User: The target is an ESAT-6-like protein from Erysipelotrichaceae.

Target sequence: MRSIAVEPEQLEASAARIEEHNQDYSRAYAQLFDAVDTMKAGWQGKDNTAFSTQISKFQTDFREMSVLCSQYAEFLRNSAKSYRQMQEDLASQAANLAQ

Starting nanobody, numbered sequentially along the chain: QVQLVESGGGLVQAGGSLTLSCVASGRTDSLYIMGWFRQAPGKEREFVAAIYLGVDYTNYADSVKGRFTISRDDAKNTVYLQMNSLKPEETAVYYCAAKKDFLGPKRPEAYDYWGQGTQVTVSS

Backbone model:
């Protein structure tokens, strides 16, 4: 029989790792758009609305993904807080029964 | 529609420090970048610094790198510009600006919203 045990520290560590990766992800896409902007300035005349529209769509998608990752990290932190409170309540009940 | 209000300008001696603030209000959820520009008398508005909102990524003009720091408090919708080691040639009206996409953070014409400006005077 396999039991699944969730420790609050594991949830907190996972949340921290997700936020670190999300910050790296967000920095990378900001740098990408900075580089694209620099290249567009050097390539005048042939840009069209379709390219600009597509680039704008990528910006929205990247930002939405970053928001979702942040929300998931916050969910994990809130879950850890709830689980830690449950552990403290159970420990308190056990201490009372011992005396 | 976004309103930007700068504060923190004033008179400071060369080598001194000053912190500018810019509070954004209105539909700020559409903003991708906020930045600072400055305009000295008789000169064109020039880029100082920009910060990508929700991201730990910043751009600085070469002339201010290492001396100025842009930062943001997302909870307050406020962007700060910490200016250290100020020089007399940095006397100007400093403007807060904001834009609705990631393109052109250094180009004033790419910004959608502007504050009224705050005067910074650096005495020699």
């Amino acid at each position: 029989m396999r039991s699944i045990a969730v420790e609050p520290e594991q949830l907190e560590a996972s949340a921290a790792r997700i936020e670190e990766h999300n910050q790296d992800y967000s920095r990378a896409y900001a740098q990408l758009f900075d580089a694209v902007d620099t290249m567009k300035a050097g390539w005048q005349g042939k840009d069209n609305t379709a390219f600009s529209t597509q680039i704008s769509k990528f910006q929205t998608d990247f930002r939405e993904m970053s928001v979702l990752c942040s929300q998931y990290a916050e969910f994990l932190r809130n879950s850890a807080k709830s689980y830690r409170q449950m552990q403290e309540d159970l420990a308190s009940q056990a201490a009372n029964l011992a005396q | 529609q976004v309103q930007l209000v700068e504060s923190g300008g004033g008179l400071v001696q060369a080598g001194g420090s000053l912190t500018l603030s810019c509070v954004a209000s209105g539909r700020t959820d559409s903003l991708y970048i906020m930045g600072w520009f400055r305009q000295a008398p008789g000169k064109e508005r020039e880029f100082v610094a920009a910060i990508y909102l929700g991201v730990d990524y910043t751009n600085y003009a070469d002339s201010v790198k290492g001396r100025f720091t842009i930062s943001r408090d997302d909870a307050k919708n406020t962007v700060y510009l910490q200016m250290n080691s100020l020089k007399p040639e940095e006397t100007a009206v400093y403007y807060c600006a904001a834009k609705k996409d990631f393109l052109g953070p250094k180009r004033p014409e790419a910004y959608d919203y502007w504050g009224q400006g705050t005067q910074v005077t650096v005495s020699s």

Reply: All structures and binding effects here are computed, and only experiments could confirm them.

User: How does p.Tyr57Trp + p.Asn59Thr, in the nanobody's CDR2 loop, fare?

Reply: The starting design has no reliable pose, so the old residues' contacts are unknown. The mutant ranks worse and is dropped. With a larger ring at 57 and a hydroxyl replacing the amide at 59, it cannot be placed reliably either, leaving the result unexplained.

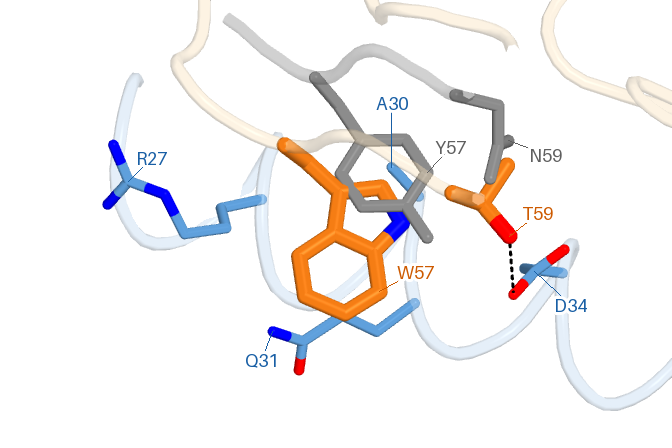
The p.Tyr57Trp + p.Asn59Thr replacements with target Arg27, Ala30, Gln31 and Asp34, showing old side chains gray, new ones orange and target residues blue. Each close-up shows one of several predicted models, with close polar atoms joined by dashes; the discussion ignores those that don't recur across predictions.

User: What about p.Asp101Thr + p.Leu103Arg in CDR3?

Reply: Again, the old contacts are unknown. This mutant scores below the starting design, which remains the parent. It makes the loop more positive, but its position is too uncertain to suggest a cause.

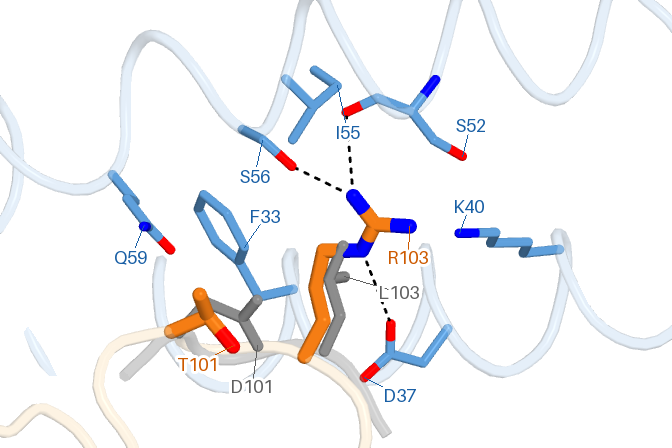
The p.Asp101Thr + p.Leu103Arg replacements with target Phe33, Asp37, Lys40 and Gln59.

User: And p.Tyr52Gln + p.Tyr57His?

Reply: Neither CDR2 tyrosine has an assignable partner in the parent. Predicted affinity decreases, so both stay. The smaller, polar replacements give no trustworthy pose to interpret.

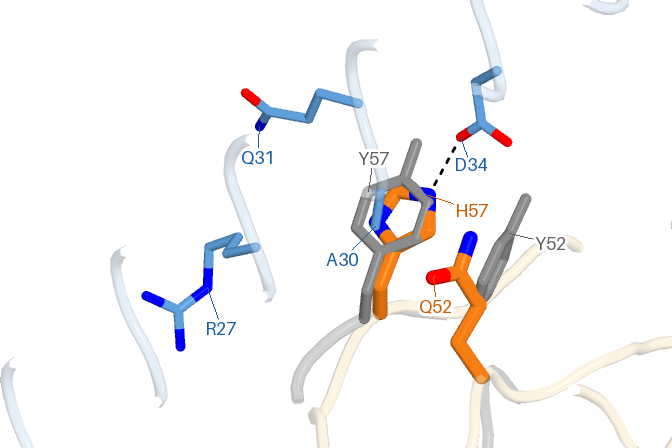
The p.Tyr52Gln + p.Tyr57His replacements with target Arg27, Ala30, Gln31 and Asp34.

User: What happens with p.Tyr52Trp + p.Asp101Asn?

Reply: The old contacts are likewise undefined. The mutant is predicted to bind more tightly and becomes the parent. A pose emerges in which nanobody Trp52 rests against Ala30, Phe33 and Asp34 on a target helix, while nanobody Asn101 grazes target Gln59. The broad indole plausibly covers nonpolar surface, and losing a negative charge may also help, but the effects cannot be separated.

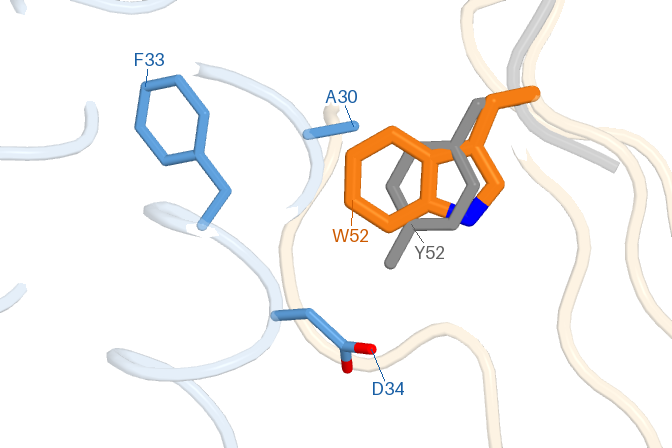
The p.Tyr52Trp replacement with target Ala30, Phe33 and Asp34.

User: How does p.Leu53Phe + p.Asn101Gly compare?

Reply: Nanobody Leu53 only brushes target Arg63, as Asn101 does target Gln59. Predicted affinity is essentially unchanged, and the parent is kept. The new Phe53 finds no stable partner, and Gly101 still skims target Gln59, suggesting that neither old side chain contributes much in this parent.

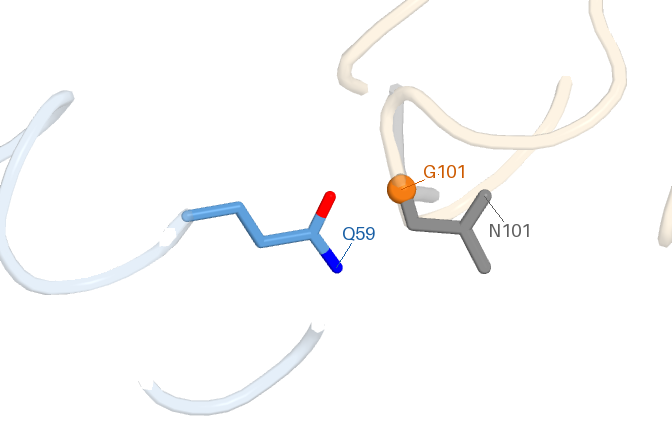
The p.Asn101Gly replacement with target Gln59.

User: What does p.Trp52Tyr + p.Gly104Asn do?

Reply: Nanobody Trp52 lies against target Ala30, Phe33 and Asp34, and Gly104 in CDR3 makes a backbone hydrogen bond to target Asp37. The mutant is inferior by the score and is set aside. It no longer has a dependable pose. That fits a preference for the larger ring at 52, although the replacement at 104 may share responsibility.

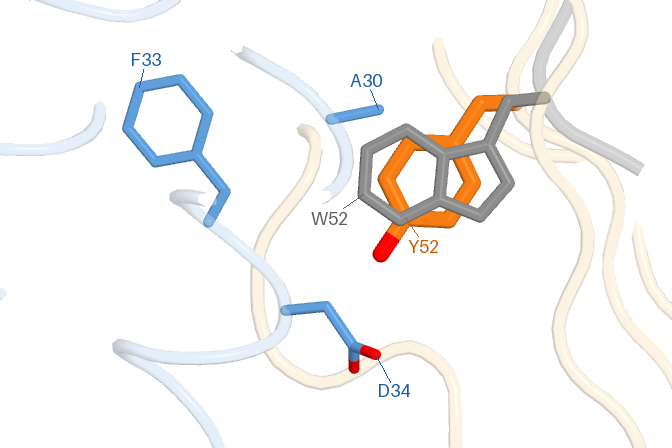
The p.Trp52Tyr replacement with target Ala30, Phe33 and Asp34.

User: And p.Val55Thr + p.Phe102Ile?

Reply: Val55 in CDR2 touches target Ser26 and Tyr29. Phe102 in CDR3 sits against target Tyr29, Phe33 and Gln59, with a backbone hydrogen bond to that glutamine. Predicted affinity increases, and both replacements carry forward.

Nanobody Thr55 keeps only the Ser26 contact, whereas Ile102 retains all the phenylalanine's interactions. Elsewhere, nanobody Asp29 and Lys100 gain backbone hydrogen bonds to target Arg63 and Gln59, respectively, and nanobody Tyr32 meets target Gln59. The smaller, still hydrophobic isoleucine may let the loops settle closer, though the threonine could contribute too.

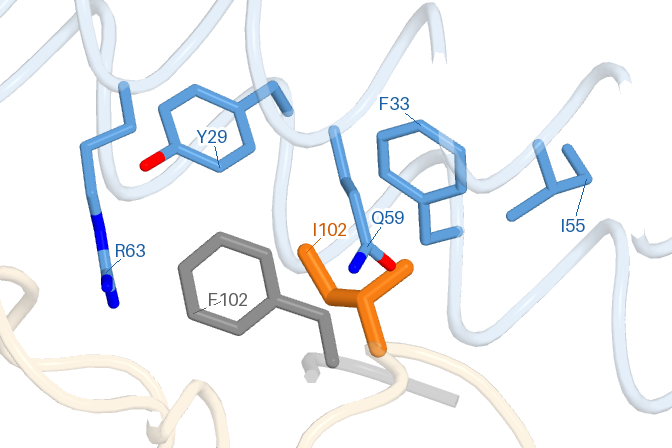
The p.Phe102Ile replacement with target Tyr29, Phe33, Ile55, Gln59 and Arg63.

User: What about p.Thr55Asp + p.Arg107Tyr?

Reply: Nanobody Thr55 touches target Ser26, while Arg107 in CDR3 forms a salt bridge with target Asp37, close to the target's similarly charged Lys40. The mutant ranks far worse, so the parent stands. It cannot be positioned with confidence. Adding an acid and removing a base may be unfavorable opposite a helix carrying Asp34 and Asp37, but the cause is uncertain.

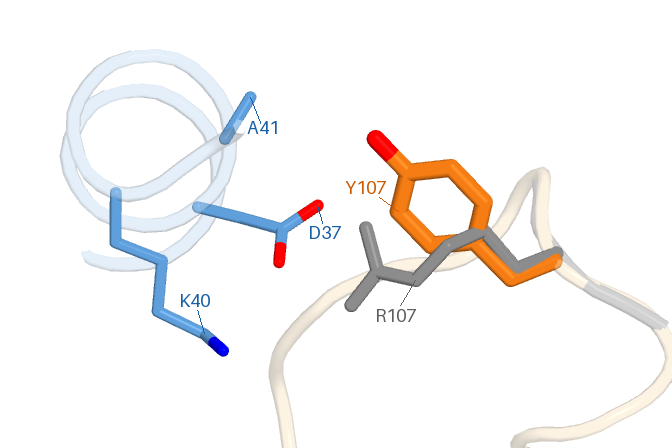
The p.Arg107Tyr replacement, overlaid on the parent's pose, with target Asp37, Lys40 and Ala41.

User: How does p.Leu31Trp + p.Tyr32Leu in CDR1 fare?

Reply: Nanobody Leu31 makes a backbone hydrogen bond to target Arg63, and its neighbor Tyr32 leans on target Gln59 and Arg63. The mutant is predicted to bind much more weakly and is discarded. Leu32 reaches the same partners as the tyrosine, but Trp31 holds no lasting contact. Its bulk may displace the backbone from the arginine, and leucine may be a poor substitute for a flat ring.

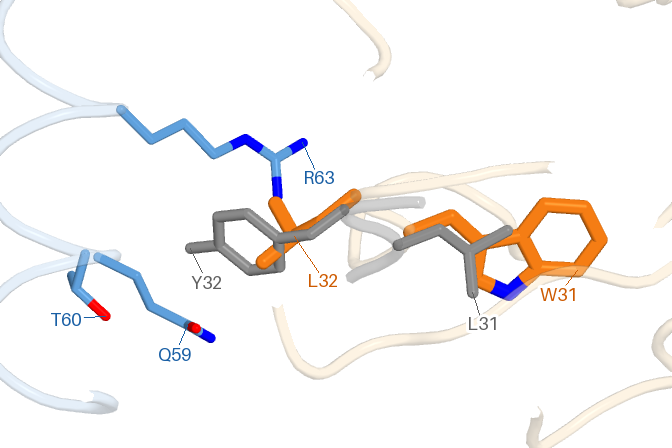
The p.Leu31Trp + p.Tyr32Leu replacements with target Gln59, Thr60 and Arg63.

User: And p.Trp52Asn + p.Arg107Asn?

Reply: In this parent, Trp52 covers target Ala30 and Asp34, and nanobody Arg107 pairs with target Asp37. The mutant scores far below the parent and is not kept. No reliable pose remains. Asparagine offers neither the indole's surface nor the arginine's charge, so either loss could matter.

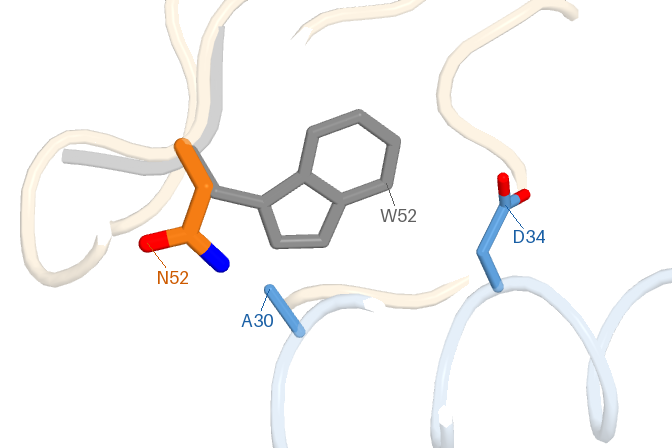
The p.Trp52Asn replacement, overlaid on the parent's pose, with target Ala30 and Asp34.

User: What happens with p.Thr55Ser + p.Tyr57Pro?

Reply: Nanobody Thr55 contacts target Ser26. Nanobody Tyr57 lies along target Arg27, Ala30, Gln31 and Asp34, hydrogen bonding to the aspartate. Predicted affinity decreases sharply, and the parent stays. The new contacts are unresolved. Proline removes the aromatic ring and hydroxyl and restricts the backbone, which probably disturbs CDR2, while serine's missing methyl group may add to the cost.

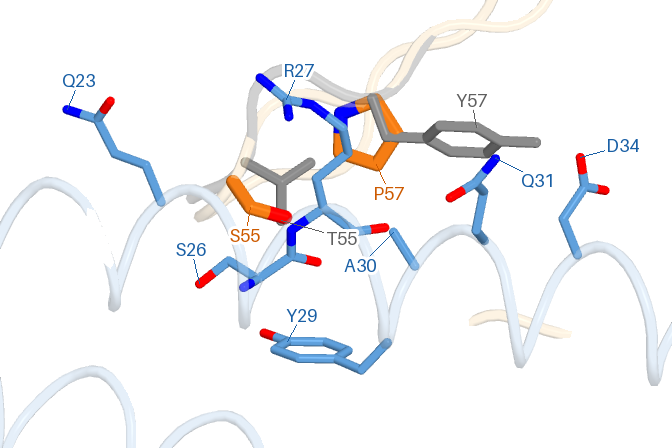
The p.Thr55Ser + p.Tyr57Pro replacements, overlaid on the parent's pose, with target Ser26, Arg27, Ala30 and Asp34.

User: How does p.Thr55Ile + p.Gly104Leu compare?

Reply: The old threonine meets target Ser26, and the glycine makes its backbone hydrogen bond to target Asp37. This mutant is greatly inferior by the score and is dropped. Its placement is uncertain, but both replacements add hydrophobic bulk where the parent faces polar residues, a possible mismatch.

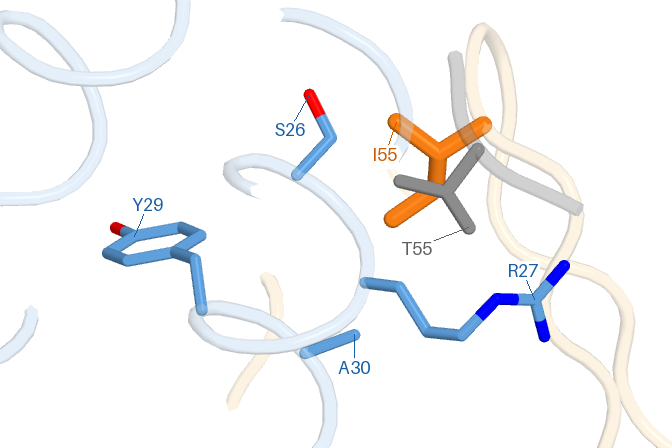
The p.Thr55Ile replacement with target Ser26, Arg27, Tyr29 and Ala30.

User: What about p.Tyr32Val + p.Tyr57Arg?

Reply: Nanobody Tyr32 rests on target Gln59 and Arg63, while nanobody Tyr57 spans the target helix from Arg27 to Asp34. The mutant ranks much worse, leaving the parent in place. It has no credible pose. Valine has less reach than tyrosine, and the new arginine might be repelled by target Arg27.

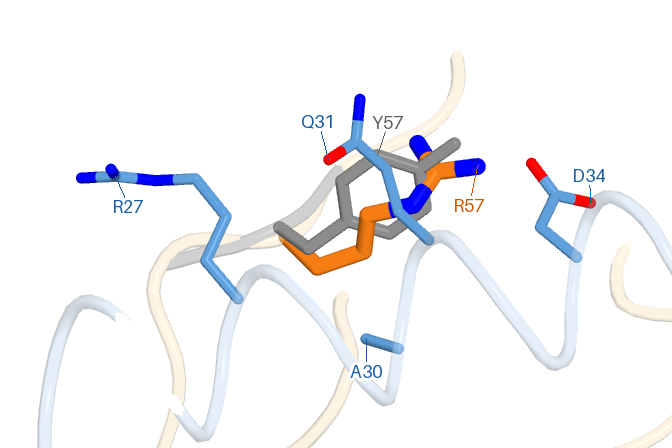
The p.Tyr57Arg replacement, overlaid on the parent's pose, with target Arg27, Ala30, Gln31 and Asp34.

User: And p.Trp52Phe + p.Tyr57Arg?

Reply: Both old rings touch target Ala30 and Asp34, with the tyrosine also reaching Arg27 and Gln31. The mutant is expected to bind far more weakly, and neither replacement is retained. Its contacts cannot be assigned. Every replacement of nanobody Tyr57 so far accompanies a decline, suggesting that tyrosine suits this site, although it is never changed alone.

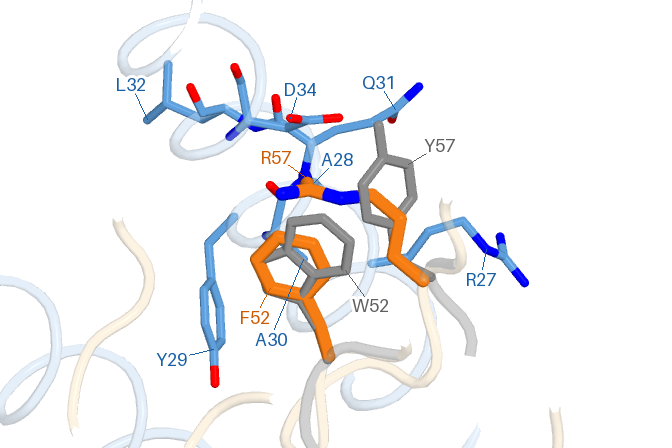
The p.Trp52Phe + p.Tyr57Arg replacements, overlaid on the parent's pose, with target Arg27, Ala30, Gln31 and Asp34.

User: What does p.Gly104Asp + p.Pro105Ala do?

Reply: Nanobody Gly104 has the backbone hydrogen bond to target Asp37, and the adjacent Pro105 lightly touches target Asp34 and Asp37. The mutant scores above the parent and takes its place.

Nanobody Asp104 keeps the backbone bond and adds a salt bridge to target Lys40, despite lying near the negative Asp37, which Ala105 just grazes. Nanobody Arg107 loses its bridge to Asp37 but also its unfavorable proximity to Lys40. Nanobody Leu53 gains a backbone hydrogen bond to target Arg63, and nanobody Thr55 and Leu103 reach target Ala30 and Val36, respectively. The new charge pair may explain the gain, as may a loop freed from proline's constraint.

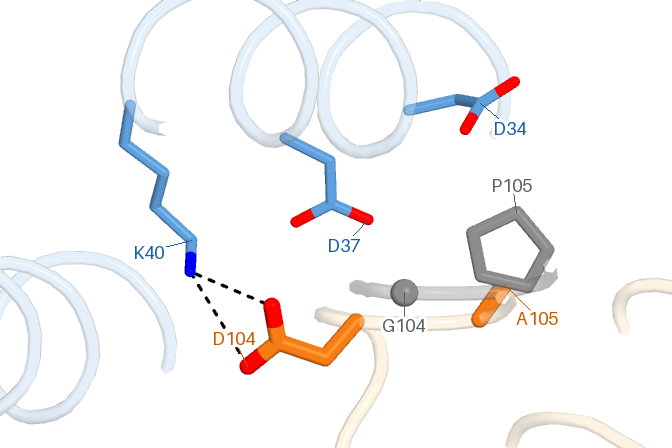
The p.Gly104Asp + p.Pro105Ala replacements with target Asp34, Asp37 and Lys40.

User: How does p.Tyr32Glu + p.Tyr57Asp fare?

Reply: Nanobody Tyr32 still contacts target Gln59 and Arg63, and Tyr57 contacts target Arg27, Ala30, Gln31 and Asp34. Predicted affinity decreases steeply, so the parent is retained. No dependable pose results. Although acids could pair with the target's arginines, that apparently cannot replace aromatic packing, and nanobody Asp57 might repel target Asp34.

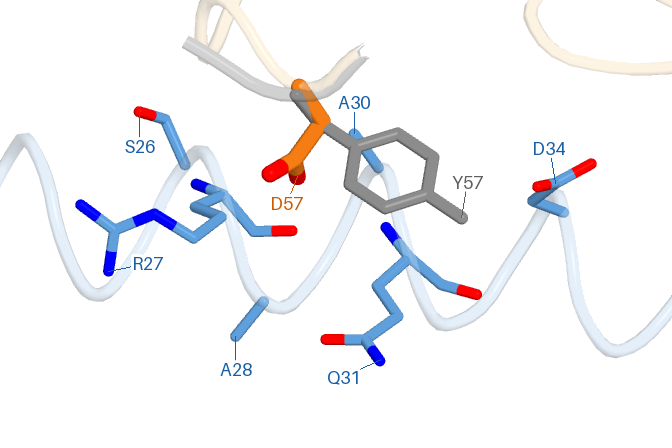
The p.Tyr57Asp replacement, overlaid on the parent's pose, with target Arg27, Ala30, Gln31 and Asp34.

User: Which design ranks best overall?

Reply: The one carrying p.Tyr52Trp + p.Val55Thr + p.Asp101Asn + p.Phe102Ile + p.Gly104Asp + p.Pro105Ala. It ranks far better than the start, with an interface predicted at moderate confidence.

Its sequence: QVQLVESGGGLVQAGGSLTLSCVASGRTDSLYIMGWFRQAPGKEREFVAAIWLGTDYTNYADSVKGRFTISRDDAKNTVYLQMNSLKPEETAVYYCAAKKNILDAKRPEAYDYWGQGTQVTVSS

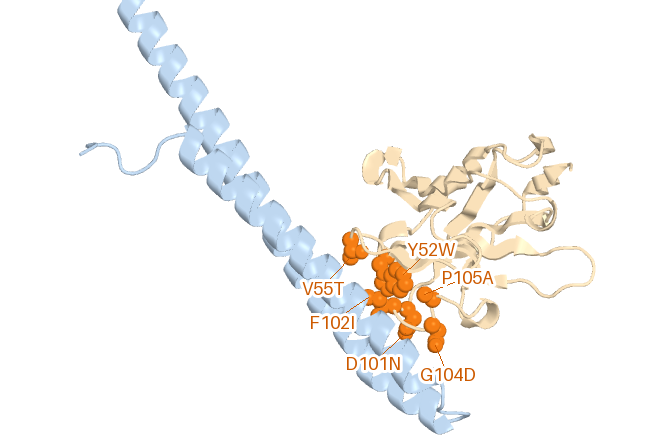
The whole final complex, with the target pale blue, the nanobody pale orange and side chains differing from the start as orange spheres.

User: What does this target want from a binder?

Reply: The predictions favor aromatic side chains over target Ala30 and Asp34, supplied by nanobody Trp52 and Tyr57. Polar nanobody residues flank them: Thr55 touches target Ser26, Asp56 forms a salt bridge with target Arg27, and Asn59 hydrogen bonds to target Asp34.

In CDR3, they favor aliphatic Ile102 and Leu103 around target Phe33, with acidic Asp104 near target Lys40. Target Gln59 and Arg63 take the ring of nanobody Tyr32 and backbone hydrogen bonds from across the CDRs, so loop shape probably matters too.

They disfavor smaller or charged replacements at nanobody positions 32, 52 and 57, tryptophan at 31, and added hydrophobic bulk at 55 and 104. Because the replacements all come in pairs, each single-position preference remains an inference.